Tuning a nanobody against shikimate kinase

The surface this nanobody covers on shikimate kinase, from an unclassified Candidatus Omnitrophota bacterium, is a stretch of beta strand flanked by loops and helices. Aromatic side chains lie along the strand, with acidic residues and lysines around them.

Target sequence: MKNIYLVGFMGTGKTTVGKLLSQSLNKRFVETDELIEKREGKKIVDIFAHYGEPYFRKVEKEVLRKVANQSDLVVSCGGGIVIDEENVRLLKTTGVMICLTADVECIYERTKKYTHRPLLNVDDPIKRIKELILKREPFYKKADYFVDTSLLSCEEVVKKIVEILKDAQIIPNSS

Starting nanobody sequence: QVQLQESGGGLVQPGGSLRLSCAASGTRIRYRSMGWYRQAPGKERELVASIASARYIEYAESVEGRFTISRDNVKNTLYLQMNSLKPEDTAMYYCRDRTSQSWGQGTQVTVSS

In silico complex, binder last:
């Protein structure tokens, strides 16, 4: 089975949906940000603080390449992974790229308790979220499929993703 | 296999309106990136409008404010509402499933007085 890559801004439910999806499909689940932290022995916020964003993006790309060499994975991708066109190409050639979306307000409510995220620790988080979404929108639009999560439970989102995978013939329609 | 069938083209006066339809079969367009393209004689085919989700809608600058892309997930149909039509909108209009890269056969829109 090709890998299933979940992309989208933070707060769209990629990790929770990814775990549920992997359980439903009996496939392994991988989270790129967690792999980065394991590799570096540091939390994402500390990597940014000590080494900066260019270093983080280099490590992220290297981690993604290792993930993409595997198969039969459900992958929760870090929210900024799509900024690099090489990363997007890798996702689309080694699997199916599904973008999860949500309202700016939904993203804010889901993420405001994570003030340690370096991209949202600012005076006006709503404005920052809008800016980041707009900057990343050209890259997210390259995804193969799109699911809006704003008014759905994680279980409902998983059902829609399974519909997509059956329609795309990535999993059997009759199973 | 995705099949796309456009309709709704025709001859219209400047300032008029048309609604193009694209009926899809063999897939559900609900989750896909869909688009309308057009090709005028002697020109390259260009993107007019695309919809990936309710949040990711894009328009060519030349049609912004005049055209509206939408879809009906129950009818599995993509629409292009074209208002305030101009002679330069004259072209063959194509529906595209951008996910599978499938094209429809096209429908002609002609804007002339």
């Amino acid at each position: 089975m090709k890998n299933i890559y979940l992309v989208g801004f933070m707060g769209t439910g990629k990790t929770t949906v990814g775990k549920l999806l992997s359980q439903s499909l009996n496939k392994r689940f991988v989270e790129t940000d967690e792999l980065i932290e394991k590799r570096e022995g540091k939390k994402i916020v500390d990597i940014f603080a000590h080494y900066g964003e260019p270093y983080f993006r280099k490590v992220e790309k290297e981690v993604l390449r290792k993930v993409a060499n595997q198969s039969d994975l459900v992958v929760s991708c870090g929210g900024g992974i799509v900024i690099d066109e090489e990363n997007v190409r890798l996702l689309k050639t080694t699997g199916v790229m599904i973008c999860l979306t949500a309202d700016v307000e939904c993203i804010y409510e889901r993420t405001k308790k994570y003030t340690h995220r370096p991209l949202l620790n600012v005076d006006d988080p709503i404005k920052r979220i809008k800016e980041l979404i707009l900057k990343r929108e050209p890259f997210y639009k390259k995804a193969d499929y799109f699911v809006d999560t704003s008014l759905l439970s994680c279980e409902e989102v998983v059902k829609k993703i399974v519909e997509i995978l059956k329609d795309a013939q990535i999993i059997p329609n009759s199973s | 296999q995705v099949q796309l069938q456009e309709s709704g083209g025709g001859l219209v006066q400047p300032g008029g309106s048309l609604r193009l339809s694209c009926a899809a079969s063999g897939t559900r367009i609900r989750y896909r990136s869909m688009g309308w393209y057009r090709q005028a004689p002697g020109k390259e085919r260009e993107l007019v409008a695309s919809i990936a989700s309710a949040r990711y809608i894009e328009y060519a600058e030349s049609v912004e404010g005049r055209f509206t892309i939408s879809r009906d997930n129950v009818k599995n149909t993509l629409y292009l509402q074209m208002n305030s039509l101009k002679p330069e909108d004259t072209a063959m209009y194509y529906c595209r499933d951008r996910t599978s890269q499938s094209w429809g056969q096209g429908t002609q829109v002609t804007v002339s007085s």

All structures and binding outcomes here are computer predictions, not measurements. Residues are numbered sequentially along each chain, not by an antibody scheme. Each design is made from the best one so far, called the parent.

When you put S53→T into the binder, predicted affinity for the target rises sharply. In CDR2, the serine only grazes target T101 and F146, whereas threonine rests against F146 and D148. Its extra methyl group probably fills space beside the target strand. The binder's CDR1 also rearranges: R30 leaves the like charge of target K160 to meet E163 and pair with D167, R28 trades its salt bridge to E163 for contact with D167, and T27 loses its hydrogen bond to D167. This design becomes the parent.

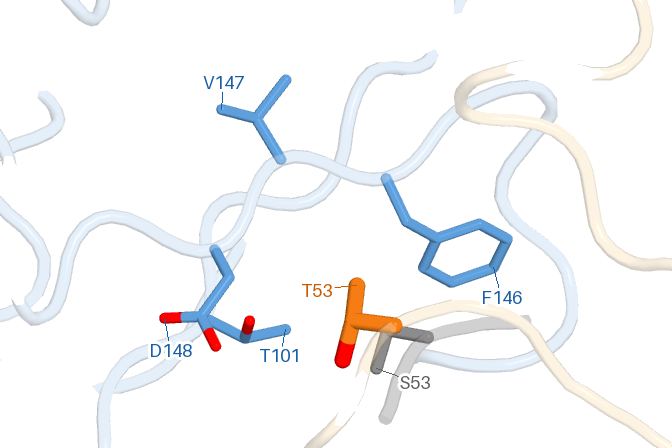
S53→T, with the old side chain in gray, the new one in orange, and target T101, F146, V147 and D148 in blue. In every panel, a dashed line is a polar contact in that particular model; the text goes by what most predictions agree on, which may be fewer bonds.

It seems that R55→S, placed in the parent, is unfavorable to predicted binding. This CDR2 arginine forms salt bridges with target D103 and D148. Serine instead hydrogen bonds to target D148, S150 and the backbone of D103. Those neutral bonds apparently cannot replace a positive charge in such an acidic patch, so R55 stays.

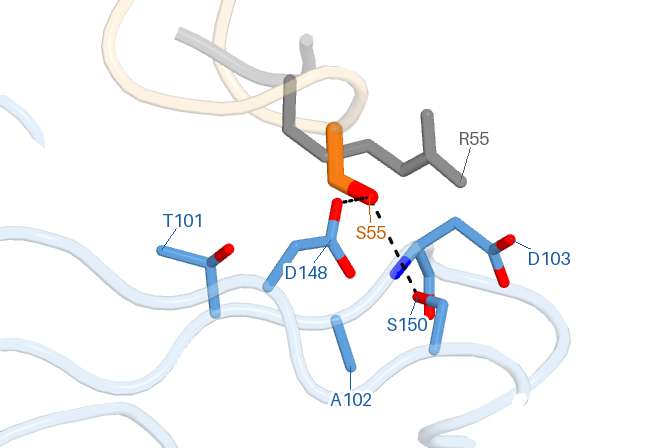
R55→S beside target T101, A102, D103, D148 and S150.

Binding with S33→L is predicted to improve. Serine at this CDR1 position touches target F146, and leucine keeps that contact while also reaching K141. A larger nonpolar side chain plausibly suits both the phenyl ring and the hydrocarbon stem of the lysine. The mutation is carried forward.

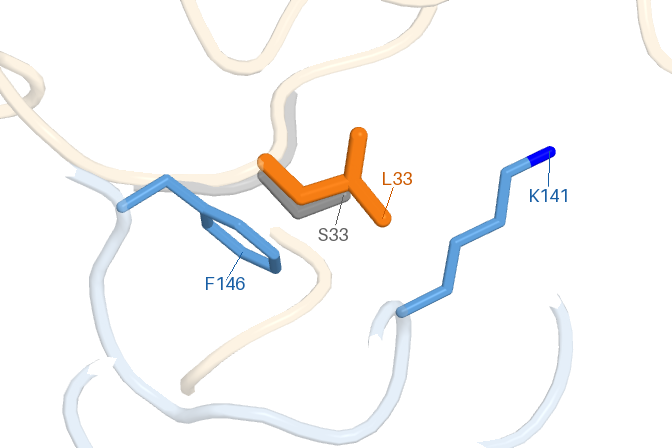
S33→L with target K141 and F146.

For the E58→L design, we'd expect binding to be weaker than the parent's. The CDR2 glutamate forms a salt bridge with target K141, which leucine scarcely reaches. A lysine offers a greasy stem and a charged tip, and this binder position appears to need the tip. The parent keeps E58.

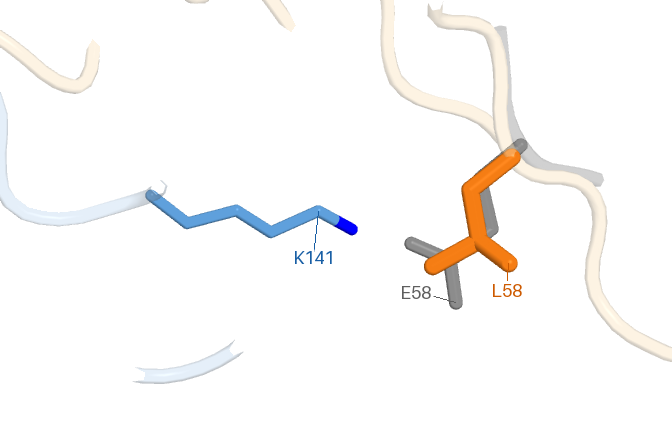
E58→L next to target K141.

Versus the parent, the Y56→M/T99→K design is predicted to be the stronger binder. In CDR2, methionine lies against target E137, K141 and F146 as tyrosine does, though without the hydrogen bond to E137. In CDR3, lysine gives up threonine's hydrogen bond to the backbone of target D144, but stays against that residue and extends to Y145. Flexible side chains may fit well enough here to offset the lost bonds. Neither mutation can be credited alone, and both pass into the new parent.

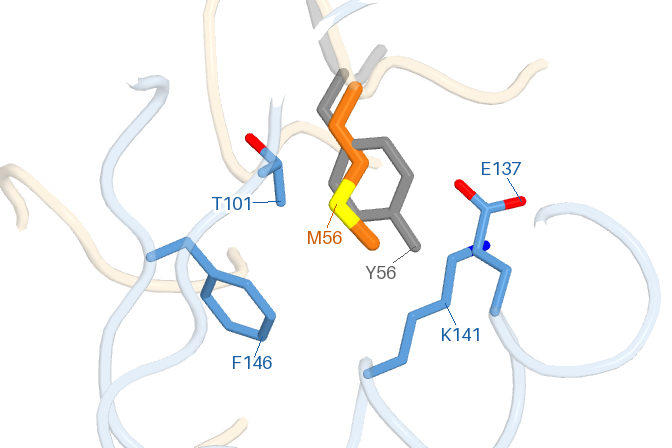
Y56→M among target T101, E137, K141 and F146.

If the binder takes on R32→Y, its engagement with the target is expected to be impaired. The CDR1 arginine both leans on target Y145 and hydrogen bonds to it, while tyrosine keeps the contact without the bond. Nearby, binder R30 loses its hold on target E163, and binder R28 pairs with E163 and D167. The cost may come from the missing bond, the reshuffled loop or both. R32 is retained.

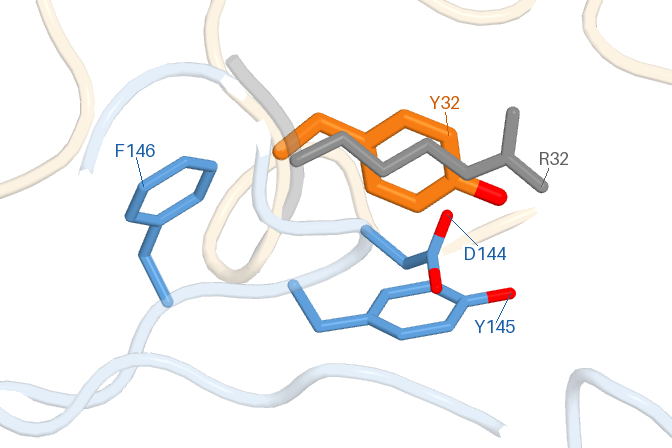
R32→Y alongside target D144, Y145 and F146.

When you put R28→E/Y31→K into CDR1, predicted affinity falls steeply. In the parent, R28 touches target D167, while Y31 nestles among target Y145, K160 and I164, hydrogen bonds to E163 and pairs its backbone with that of F146. The mutant cannot be placed reliably on the target, so its contacts are unknown. Glutamate near target D167 and lysine near target K160 could each be repelled, and an aromatic ring is lost too, but this design cannot separate those effects. Both mutations are dropped.

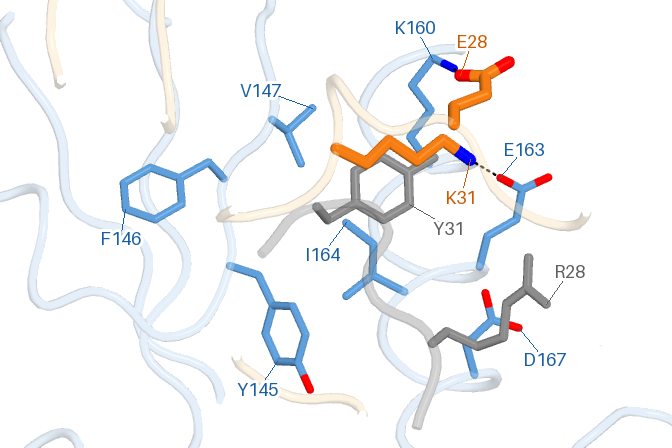
R28→E/Y31→K with target Y145, F146, V147, K160, E163, I164 and D167.

It seems that R98→F is inconsequential for modelled binding. The CDR3 arginine only brushes target K141 and K142, and phenylalanine finds no lasting contact. There is apparently little to lose here and nothing for the ring to settle against, so the parent is unchanged.

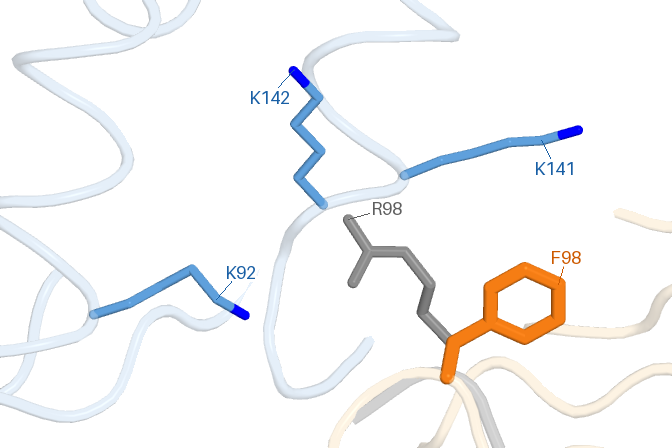
R98→F near target K92, K141 and K142.

Binding with R28→K is predicted to hold. Lysine touches target D167 just as the CDR1 arginine does, which suggests that either long, positive side chain serves at this acidic edge. With no clear gain, the parent keeps R28.

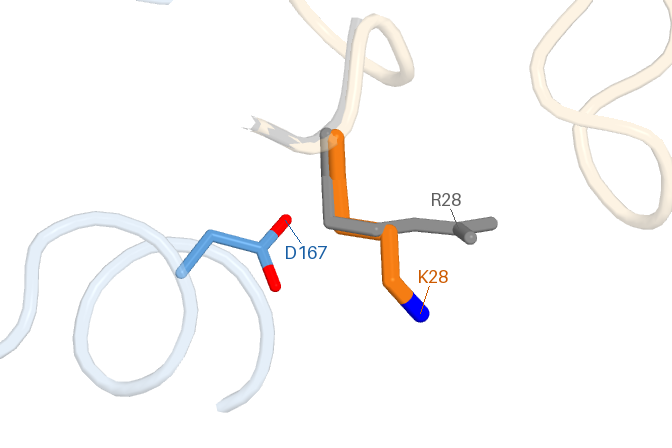
R28→K beside target D167.

For the Y31→L design, we'd expect binding to be much weaker than the parent's. Leucine preserves the backbone hydrogen bond to target F146 and the contact with I164, but loses Y145, K160 and the hydrogen bond to E163. Binder R30 also eases away from target E163, and binder R55 from target S150. Backbone pairing and a nonpolar side chain thus appear insufficient without tyrosine's broad ring and hydroxyl. Losing this tyrosine could also account for much of the drop with R28→E/Y31→K. Y31 stays.

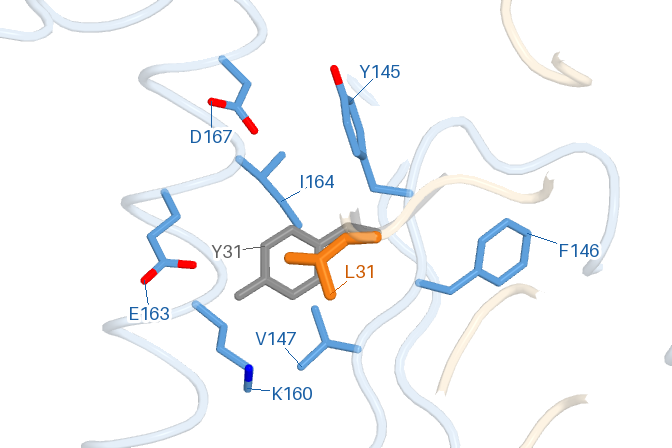
Y31→L among target Y145, F146, V147, K160, E163, I164 and D167.

Versus the parent, T53→S/M56→Y, which restores two starting residues in CDR2, is computed to be the weaker binder. Serine loses threonine's close fit against target F146 and D148, only skimming T101 and D148. Tyrosine keeps methionine's contacts with target E137 and F146 but exchanges K141 for T101, and binder R55 slips off target S150. The earlier gain from S53→T alone makes the lost methyl group a likely cause, though the share of position 56 remains unresolved. Neither reversal is kept.

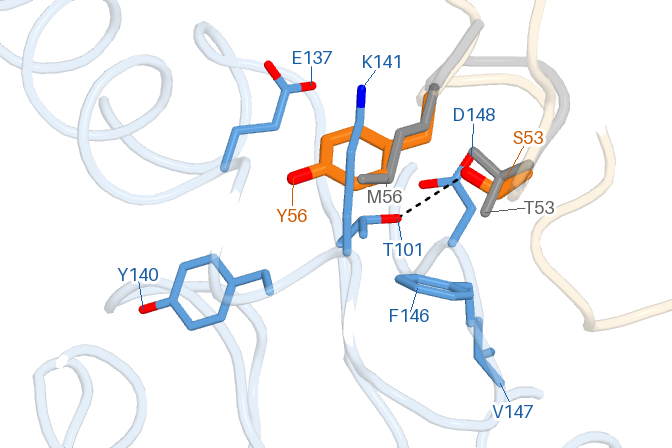
T53→S/M56→Y with target T101, E137, Y140, K141, F146, V147 and D148.

If the binder takes on R98→G, its predicted engagement with the target is preserved. Glycine makes no stable contact, giving up only arginine's glancing approach to target K141 and K142. Since a large ring and no side chain at all fare alike, this CDR3 position probably contributes little. The parent stands.

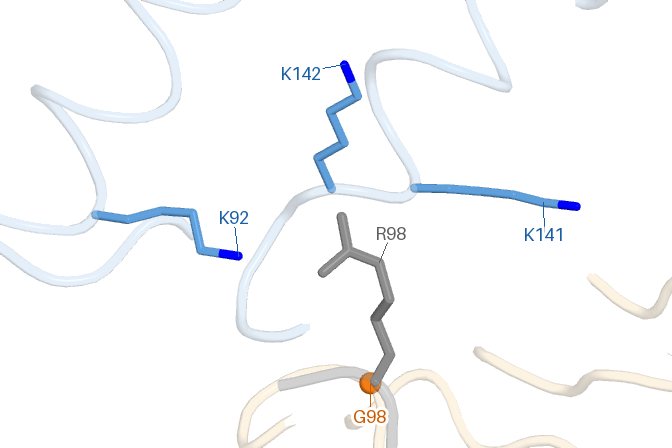
R98→G near target K92, K141 and K142.

When you put M56→K into the binder, predicted affinity falls. Methionine lies across target E137, K141 and F146, whereas lysine leaves that site and makes only faint contact with T101 and I133. Elsewhere, binder E58 ends up near the like charge of target E137, and target Y145 loses its hydrogen bond with binder R32 and its contact with binder K99. A charged tip is probably unwelcome beside target F146 and K141, even with an acid nearby. M56 remains.

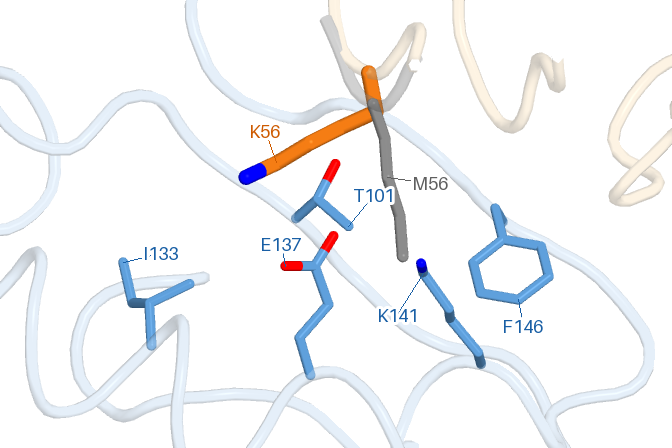
M56→K with target T101, I133, E137, K141 and F146.

It seems that A52→G is unfavorable to computed binding. The CDR2 alanine sits against target F146, and glycine has no dependable contact. Binder R55, M56 and K99 lose touch with target S150, E137 and Y145, respectively, while binder R98 and K99 come near the like charges of target K141 and K92. Removing the methyl group may both leave a gap and loosen the loop, so A52 is kept.

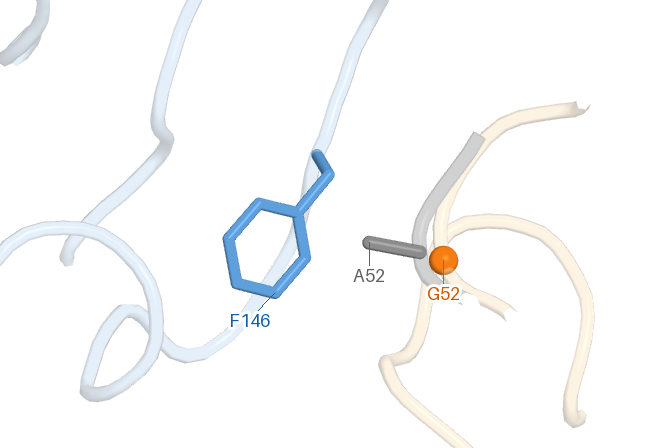
A52→G next to target F146.

Binding with S50→A/R98→H is expected to hold. In CDR2, serine's marginal contact with target K141 disappears with alanine. In CDR3, histidine replaces arginine's light touch on target K141 and K142 with a hydrogen bond to the K141 backbone. An exposed hydrogen bond often gains little because it displaces one to water, although the two mutations could also offset each other. Neither is adopted.

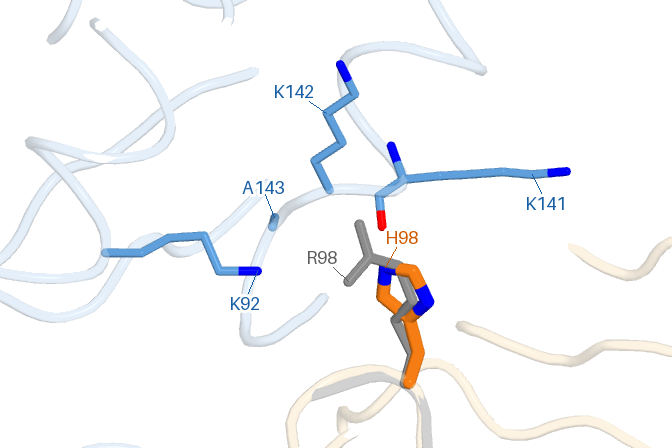
R98→H beside target K92, K141, K142 and A143.

The best design overall carries S33→L/S53→T/Y56→M/T99→K. It is predicted to bind far better than the starting nanobody, and its interface is modelled with confidence.

Final nanobody sequence: QVQLQESGGGLVQPGGSLRLSCAASGTRIRYRLMGWYRQAPGKERELVASIATARMIEYAESVEGRFTISRDNVKNTLYLQMNSLKPEDTAMYYCRDRKSQSWGQGTQVTVSS

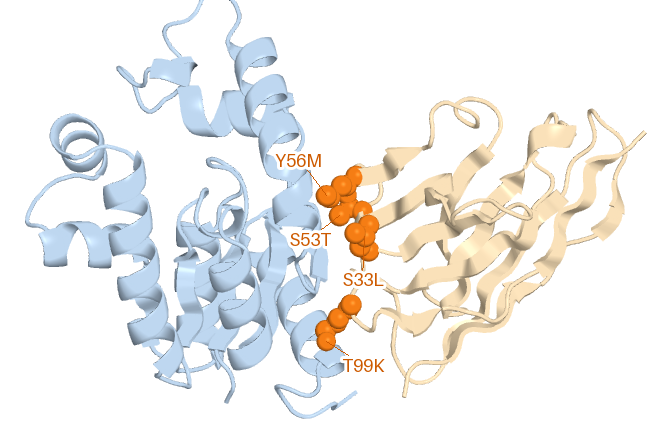
The whole final complex, with the target in pale blue, the binder in pale orange, and side chains that differ from the start as orange spheres.

The predictions favor a binder that fits closely around the target strand bearing Y145 and F146. Binder position 31 calls for tyrosine, whose backbone pairs with the strand while its ring and hydroxyl reach the neighboring helix. Around target F146, the favored binder residues offer nonpolar surface: leucine at 33, alanine at 52, threonine at 53 and methionine at 56. That methionine's benefit is seen only together with lysine at 99, which lies against target D144 and Y145.

Around this center, the predictions favor complementary polar groups: binder R55 for target D103 and D148, binder E58 for target K141, and binder R32 for target Y145. Positive side chains at binder positions 28 and 30 face target E163 and D167, with arginine or lysine serving equally at 28. Binder position 98 tolerates varied residues without predicted gain. The changes to avoid are replacing the tyrosine at 31, trimming the side chains at 52 or 53, putting lysine at 56, and giving up the charged residues at 32, 55 or 58.